# Mutating a nanobody against an alpha-galactosidase A domain-containing protein

The target is an alpha-galactosidase A C-terminal beta-sandwich domain-containing protein from Pancrustacea.

Target sequence: MDNTCMYSSNLCLRLIIGNFGLSYEQCKTQMAIWAILAAPLLMSVDLRTIKPEYKAILQNRKIIAVDQDPLGIQGRRIYKHKGIEIWSRPITPLFQNYFSYAIAFVNRRTDGTPSDVAVTLKELGLTSPTGYRVEDLYEDVDYGVLSPQTKIKVKVNPSGVVILRADVQPDFPRRVPYYTTPKTVFNPLHQVFRIRNNNGFSTR

Starting nanobody (both chains are numbered sequentially): DVQLQASGGGSVQAGGSLRLSCVASQNIDGVDEYGWYRQVPGSQRERVALIHGNIILYAGSVEGRFTISRDNAKNSIYLQMNNLKPEDSAVYYCRAKAGGSYWGQGTQVTVSS

Folding the sequences together gives this model.
Amino acid sequence: MDNTCMYSSNLCLRLIIGNFGLSYEQCKTQMAIWAILAAPLLMSVDLRTIKPEYKAILQNRKIIAVDQDPLGIQGRRIYKHKGIEIWSRPITPLFQNYFSYAIAFVNRRTDGTPSDVAVTLKELGLTSPTGYRVEDLYEDVDYGVLSPQTKIKVKVNPSGVVILRADVQPDFPRRVPYYTTPKTVFNPLHQVFRIRNNNGFSTR
Amino acid sequence: DVQLQASGGGSVQAGGSLRLSCVASQNIDGVDEYGWYRQVPGSQRERVALIHGNIILYAGSVEGRFTISRDNAKNSIYLQMNNLKPEDSAVYYCRAKAGGSYWGQGTQVTVSS
């Protein structure tokens, strides 16, 4: 089975419908790229015989929310070098002229060691001075509000993916924190920990 | 009842290196985040480095110079600090988060020009 079709818009959906000839990591990668490309999900055949771990990938509500984002803007690959790819999709919410983003880090290498990908949010195109609330959508980890100057180092398994959601922060998020538990949206310590100094680093 | 012991601070000239260590007195169930923080008198405590999930974060001011690492067998986390600057002078605290937070007592780092 040739996986090169994963990068051609909707052609990769046929591989998922039939039954995966893909590893668990490759399935995670395909689902993340679907969401970035705004590909139709769940409109395919119901596969009630799919293994539970693969079914959990397809039912990930946070990634589905990215796929079904109301802006309908399709994402694209913004970086490719030596088996590492970075994909980006503008999504809601918006603040002024700044989008929120879904960012996927993909490791096409299969040599068995995870790759470290180091970037600033600014290098990903995330430039709002109010910062971005960043969340890992598979691991369900909320990193709080990060500035454009923040450098992140992302560990990506062979054939795998890390997909993040970076929600641009206004003066006030669209959802009021007092409505939900404070630990999920606002942490007073994170407001204090907002980083200011960066070294203006440019990457090579 | 669980205690974090931070050590490895000291005085060093600018450009030098230090390695901070933080050892937990016993295994802490459910730790999902480890970090190093620093505080200069009169200022709020700031995050220097963090390990959580698939991501390591560094403050921009220490990027490329500091490295956080973990040794689970020794219940320890480390902060390797290279090319130290006078602005890095502070009390450094380690933290382990498992629902609530466990903090070390701090270790002083002083960098002279």

All structures and effects described here come from a predictive model, and real binding may differ.

## A59->L

The A59->L mutation in the nanobody's CDR2 is computed to be unfavorable. The model cannot place either version on the target with confidence, so no contact explains the difference. The starting design remains the parent sequence.

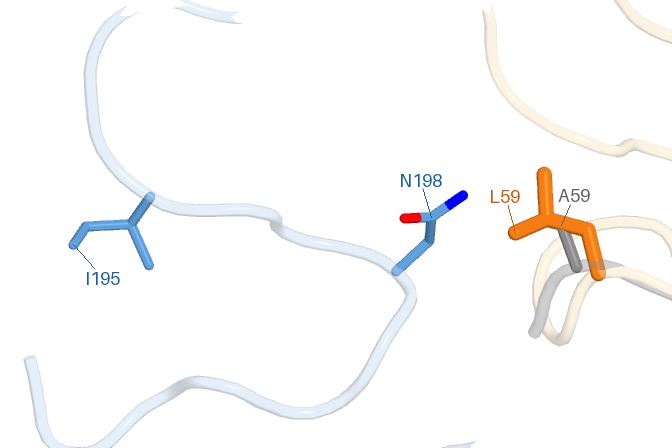
A59->L with target I195 and N198, showing the old side chain in gray, the new one in orange and target residues in blue. In every panel, a dashed line is a polar contact in that particular model; the text goes by what most predictions agree on, which may be fewer bonds.

## H52->K

H52->K, also in CDR2, is expected to enhance affinity greatly. With histidine the binding mode is uncertain, whereas K52 packs against target V141 and Y143. It also hydrogen bonds to the backbone of target D142, and its own backbone bonds to Y143.

Lysine probably suits this strand because its long hydrocarbon stem can lie against nonpolar groups while its tip stays available for hydrogen bonding. This mutant becomes the parent sequence.

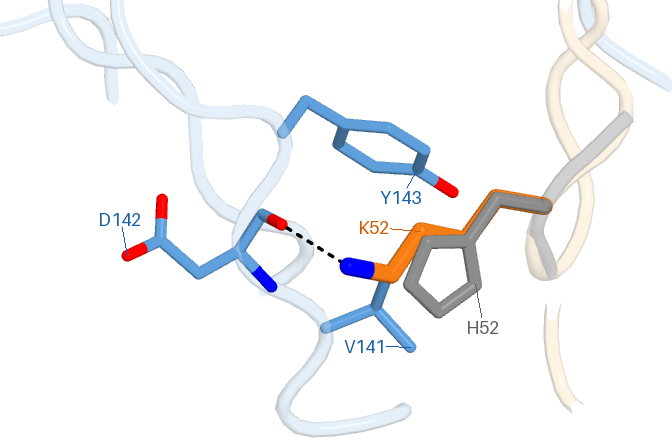
H52->K with target V141, D142 and Y143.

## G53->E

The G53->E mutant is a far poorer predicted binder. The parent's G53 only grazes target V141 and Y143, yet glutamate here leaves the model unsure how the proteins meet. Repulsion from the acidic target residues E139 and D142 is one possible cause.

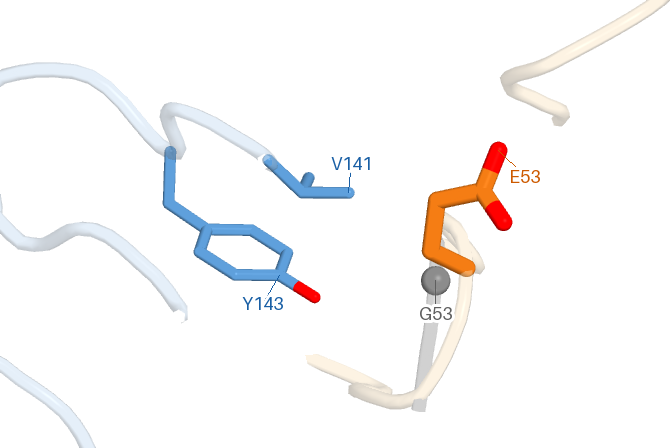
G53->E overlaid on the parent's pose, with target V141 and Y143.

## G53->D + I56->R

Together, G53->D + I56->R are predicted to destabilize the complex severely. In the parent, I56 rests against target K153 and shares a backbone hydrogen bond with it. The mutant has no reliable placement. Each mutation puts a charge near a like charge on the target, but this pair cannot show which matters more.

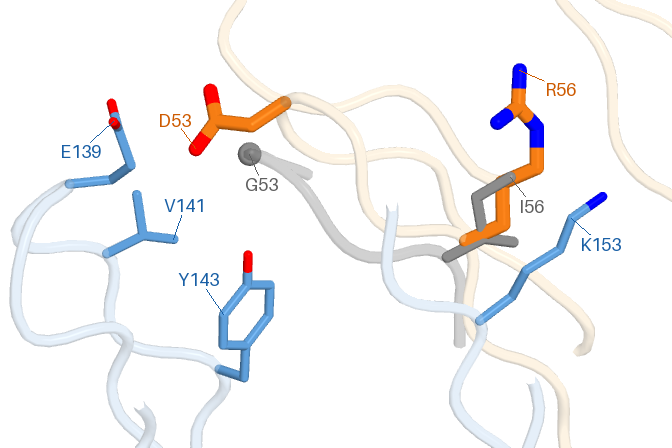
G53->D + I56->R overlaid on the parent's pose, with target E139, V141, Y143 and K153.

## I56->R

On its own, I56->R is expected to reduce affinity sharply. The defined binding mode is lost again, so the aspartate is not needed for that effect. Isoleucine can lie along the hydrocarbon part of target K153, whereas arginine may be repelled by its positive charge.

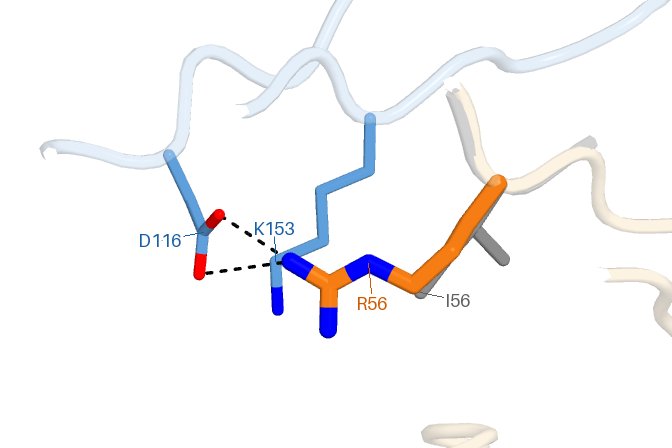
I56->R with target D116 and K153.

## N54->W + L57->R

The computed effect of N54->W + L57->R is strongly unfavorable. The parent's N54 touches target V162 and pairs its backbone with that of K155, while L57 sits against target Y143, L146 and I152. The mutant cannot be positioned with confidence. A bulky ring at 54 or a charge in the hydrophobic patch at 57 could each be responsible.

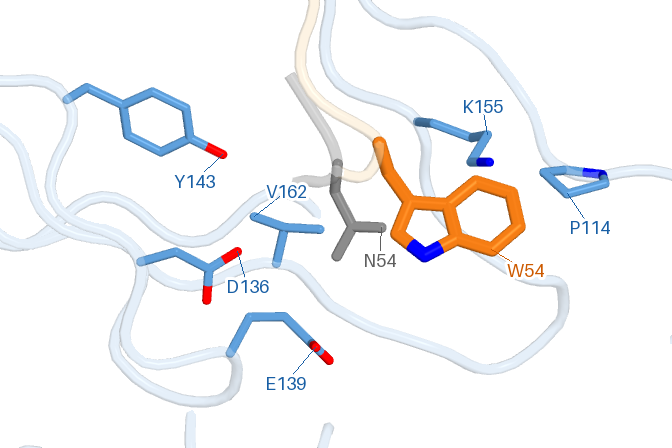
N54->W overlaid on the parent's pose, with target residues including D136, E139, K155 and V162.

## L57->N

L57->N gives a much poorer predicted binder. Leucine's packing against target Y143, L146 and I152 gives way to an uncertain interface. Asparagine is similar in size but polar, which suggests that this patch needs a hydrophobic partner.

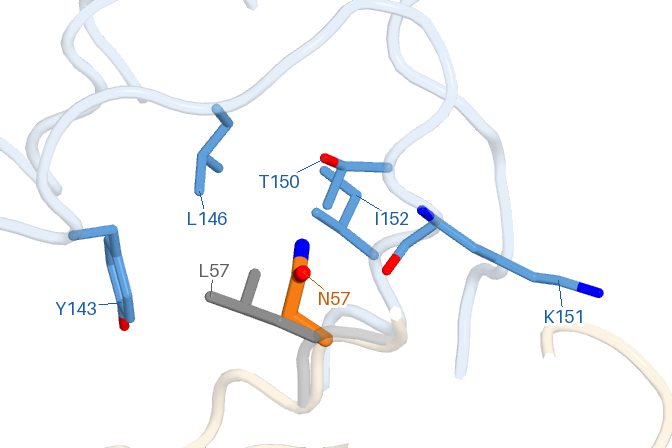
L57->N overlaid on the parent's pose, with target residues including Y143, L146 and I152.

## G53->H

The G53->H mutation is expected to leave affinity about the same. Where glycine makes only glancing contact, histidine packs against target E139 and V141 and hydrogen bonds to E139.

Nearby, nanobody N54 gains a hydrogen bond to the backbone of target K155 but loses touch with V162, and nanobody I55 no longer packs against target I152. The gains and losses may cancel, and the parent keeps G53. Histidine does show that this position has room for a side chain.

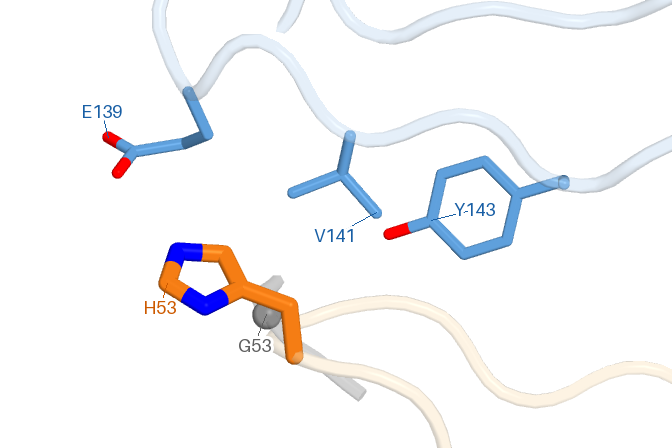
G53->H with target E139, V141 and Y143.

## Y58->R

Y58->R is predicted to destabilize the complex greatly. The parent's Y58 shares a backbone hydrogen bond with target K151, and the mutant has no dependable binding mode. Arginine could in principle make the same bond, so its charge near target K151 and K153 is a plausible cause.

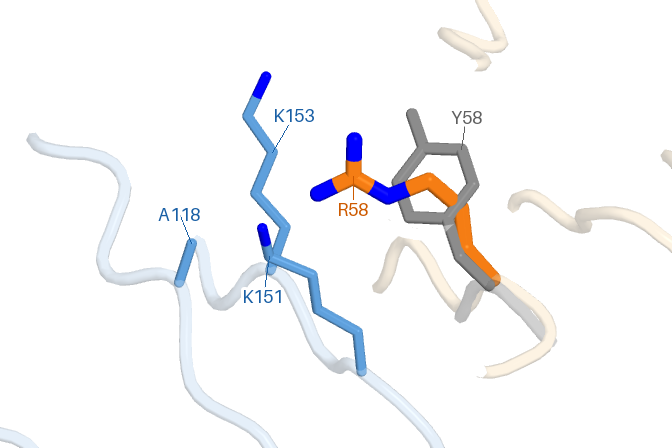
Y58->R overlaid on the parent's pose, with target A118, K151 and K153.

## G53->F + I55->V

Combining G53->F + I55->V is computed to be highly unfavorable. The parent's I55 nestles among target Y143, I152, V154 and L164, and the model cannot settle on a placement for the mutant. Valine may underfill this hydrophobic site, or phenylalanine may fit poorly at 53. The two effects cannot be separated.

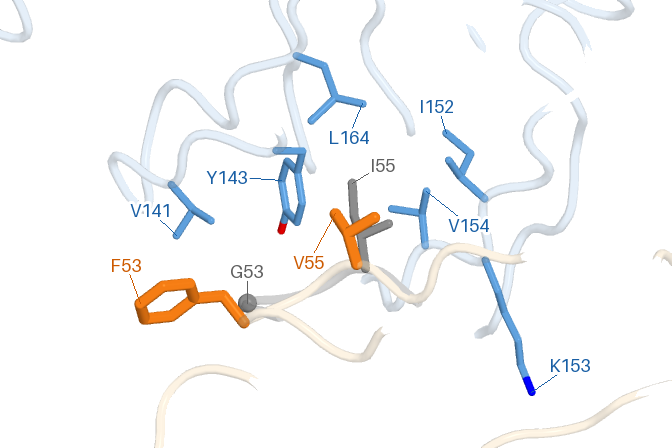
G53->F + I55->V overlaid on the parent's pose, with target residues including V141, Y143, I152, V154 and L164.

## G53->P + N54->V

With G53->P + N54->V, a large reduction in affinity is expected. The interface becomes uncertain, including the backbone bond from position 54 to target K155. Proline restricts the backbone and valine branches close to it, so either might disturb a shape that glycine and asparagine adopt easily.

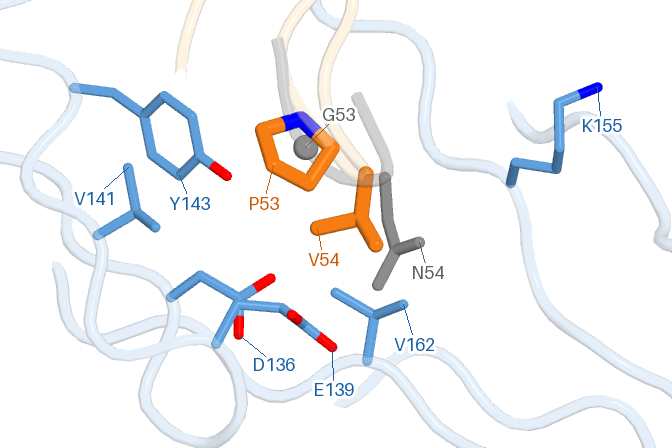
G53->P + N54->V with target residues including E139, V141, K155 and V162.

## L57->T

The L57->T mutant is a far poorer predicted binder, and its position on the target is unresolved. Threonine is shorter and more polar than leucine, and probably covers target Y143, L146 and I152 less well. This agrees with the asparagine result.

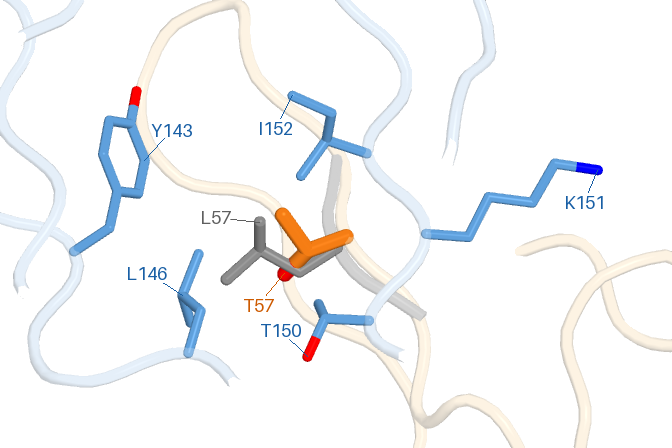
L57->T overlaid on the parent's pose, with target residues including Y143, L146 and I152.

## N54->S + Y58->F

N54->S + Y58->F is computed to be unfavorable. Both positions keep their backbone bonds, to target K155 and K151 respectively, but S54 lacks asparagine's contact with target V162 and the nanobody shifts. The lost packing may contribute, although removal of the tyrosine hydroxyl cannot be ruled out.

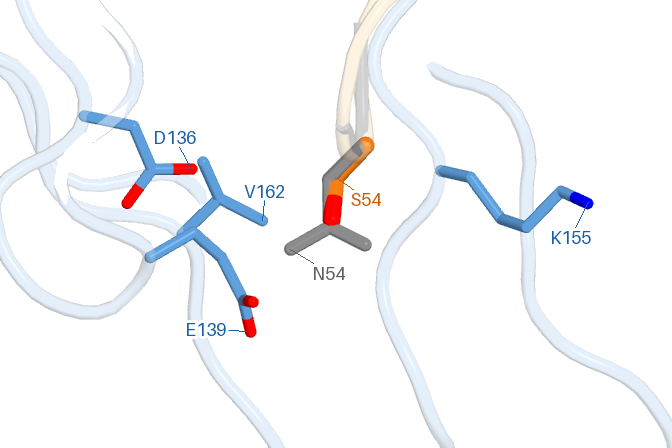
N54->S with the parent overlaid on the mutant's pose, alongside target D136, E139, K155 and V162.

## G53->H + N54->R

The pair G53->H + N54->R is predicted to stabilize the complex. H53 again packs against target E139 and V141 and hydrogen bonds to E139. R54 preserves asparagine's backbone bond to target K155 and its contact with V162. It also lies against E139 and forms salt bridges with D136 and E139.

Because G53->H alone makes little difference, arginine probably supplies the gain, at least with histidine beside it. Its pairing with the acidic residues appears to outweigh its closeness to the positive target K28. Both mutations enter the parent sequence.

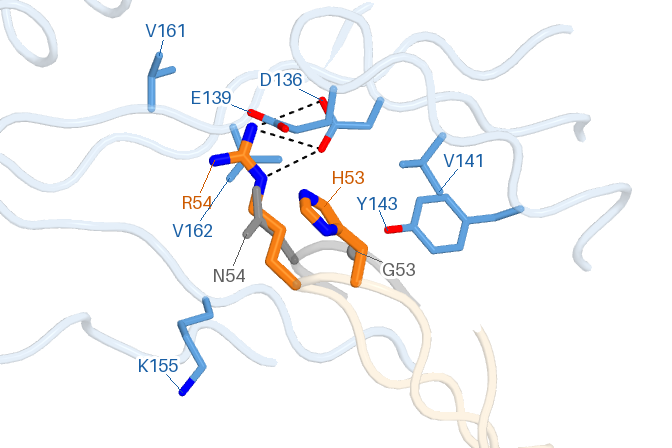
G53->H + N54->R with target residues including D136, E139, V141, K155 and V162.

## G100->N

In CDR3, G100->N is computed to be essentially neutral. Neither residue makes lasting contact with the target, so the added amide has no evident partner. The parent sequence is unchanged.

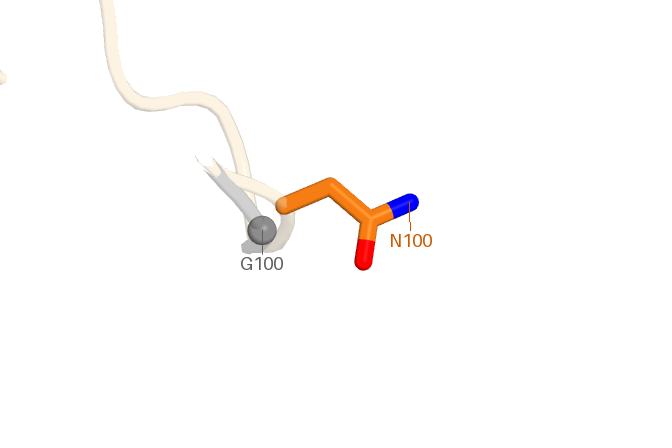
G100->N with the parent overlaid on the mutant's pose and no target residue near enough to draw.

## S101->D

Predicted affinity stays much the same with S101->D. This CDR3 position has no persistent target contact as serine or aspartate, which probably explains why the charge matters little. The parent keeps S101.

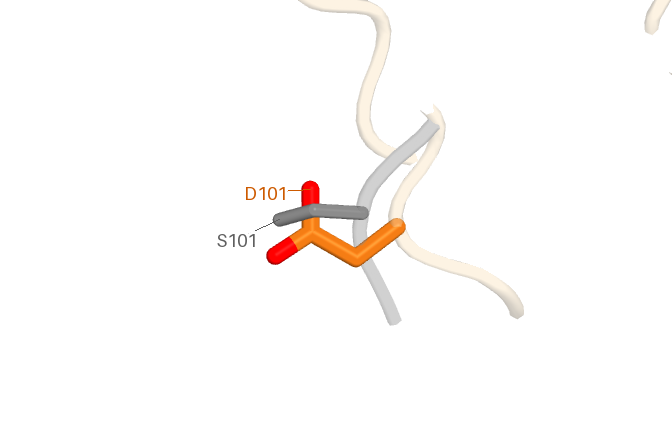
S101->D, with no target residue near enough to draw.

## D29->S + A98->D

The D29->S + A98->D mutant is about as good a predicted binder as the parent. The nanobody shifts, but neither position 29 in CDR1 nor position 98 in CDR3 consistently engages the target, before or after. These mutations are not carried forward.

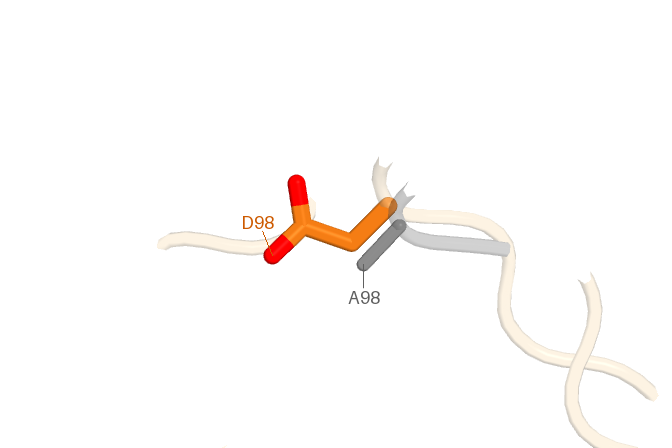
A98->D, with no target residue near enough to draw.

## I56->L

I56->L is expected to reduce affinity. Leucine keeps both the packing and the backbone bond with target K153, so the contacts do not explain the result. Isoleucine's branching near the backbone may better support an extended chain. The parent keeps I56.

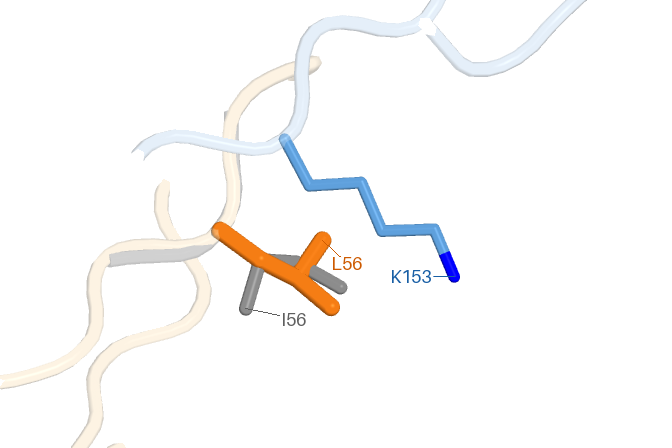
I56->L with target K153.

## The resulting design

The best design carries H52->K + G53->H + N54->R. It is a far better predicted binder than the starting nanobody, with a confidently modelled interface.

Final sequence: DVQLQASGGGSVQAGGSLRLSCVASQNIDGVDEYGWYRQVPGSQRERVALIKHRIILYAGSVEGRFTISRDNAKNSIYLQMNNLKPEDSAVYYCRAKAGGSYWGQGTQVTVSS

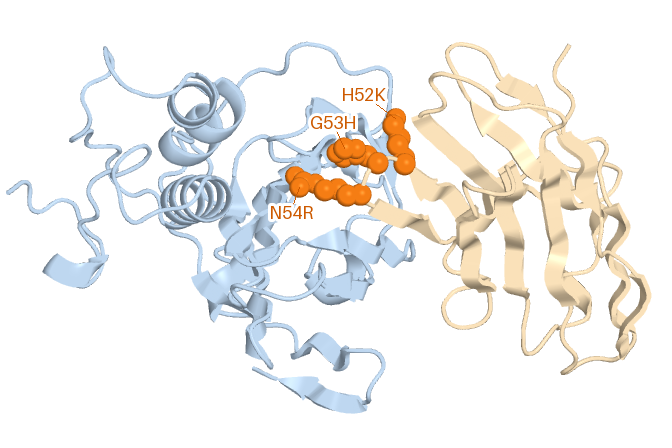
The whole final complex, with the target in pale blue, the nanobody in pale orange and the side chains that differ from the start as orange spheres.

## What this target wants from a binder

The predictions favor an interface carried by CDR2 positions 52 to 58. The backbone of nanobody R54, I56 and Y58 pairs with target K155, K153 and K151, much like an added strand. Framework E63 contributes a salt bridge to target K151, while the tested CDR1 and CDR3 mutations matter little.

At one end of this stretch, the model favors long, positive side chains: lysine at 52 along target V141 to Y143, and arginine at 54 reaching D136 and E139. Between them, histidine is tolerated at 53 and hydrogen bonds to target E139.

Further along, hydrophobic side chains are preferred. In the final design, I55 packs among target Y143, I152, V154 and L164, and L57 covers L146 and I152. Isoleucine is favored over leucine at 56, and no tested mutant improves on tyrosine at 58.

The predictions argue against acidic residues at 53, polar residues at 57, and arginine at 56 or 58 beside the target's lysines. Positive charge appears useful where it meets the target's acidic residues, provided the backbone pairing and hydrophobic packing stay intact.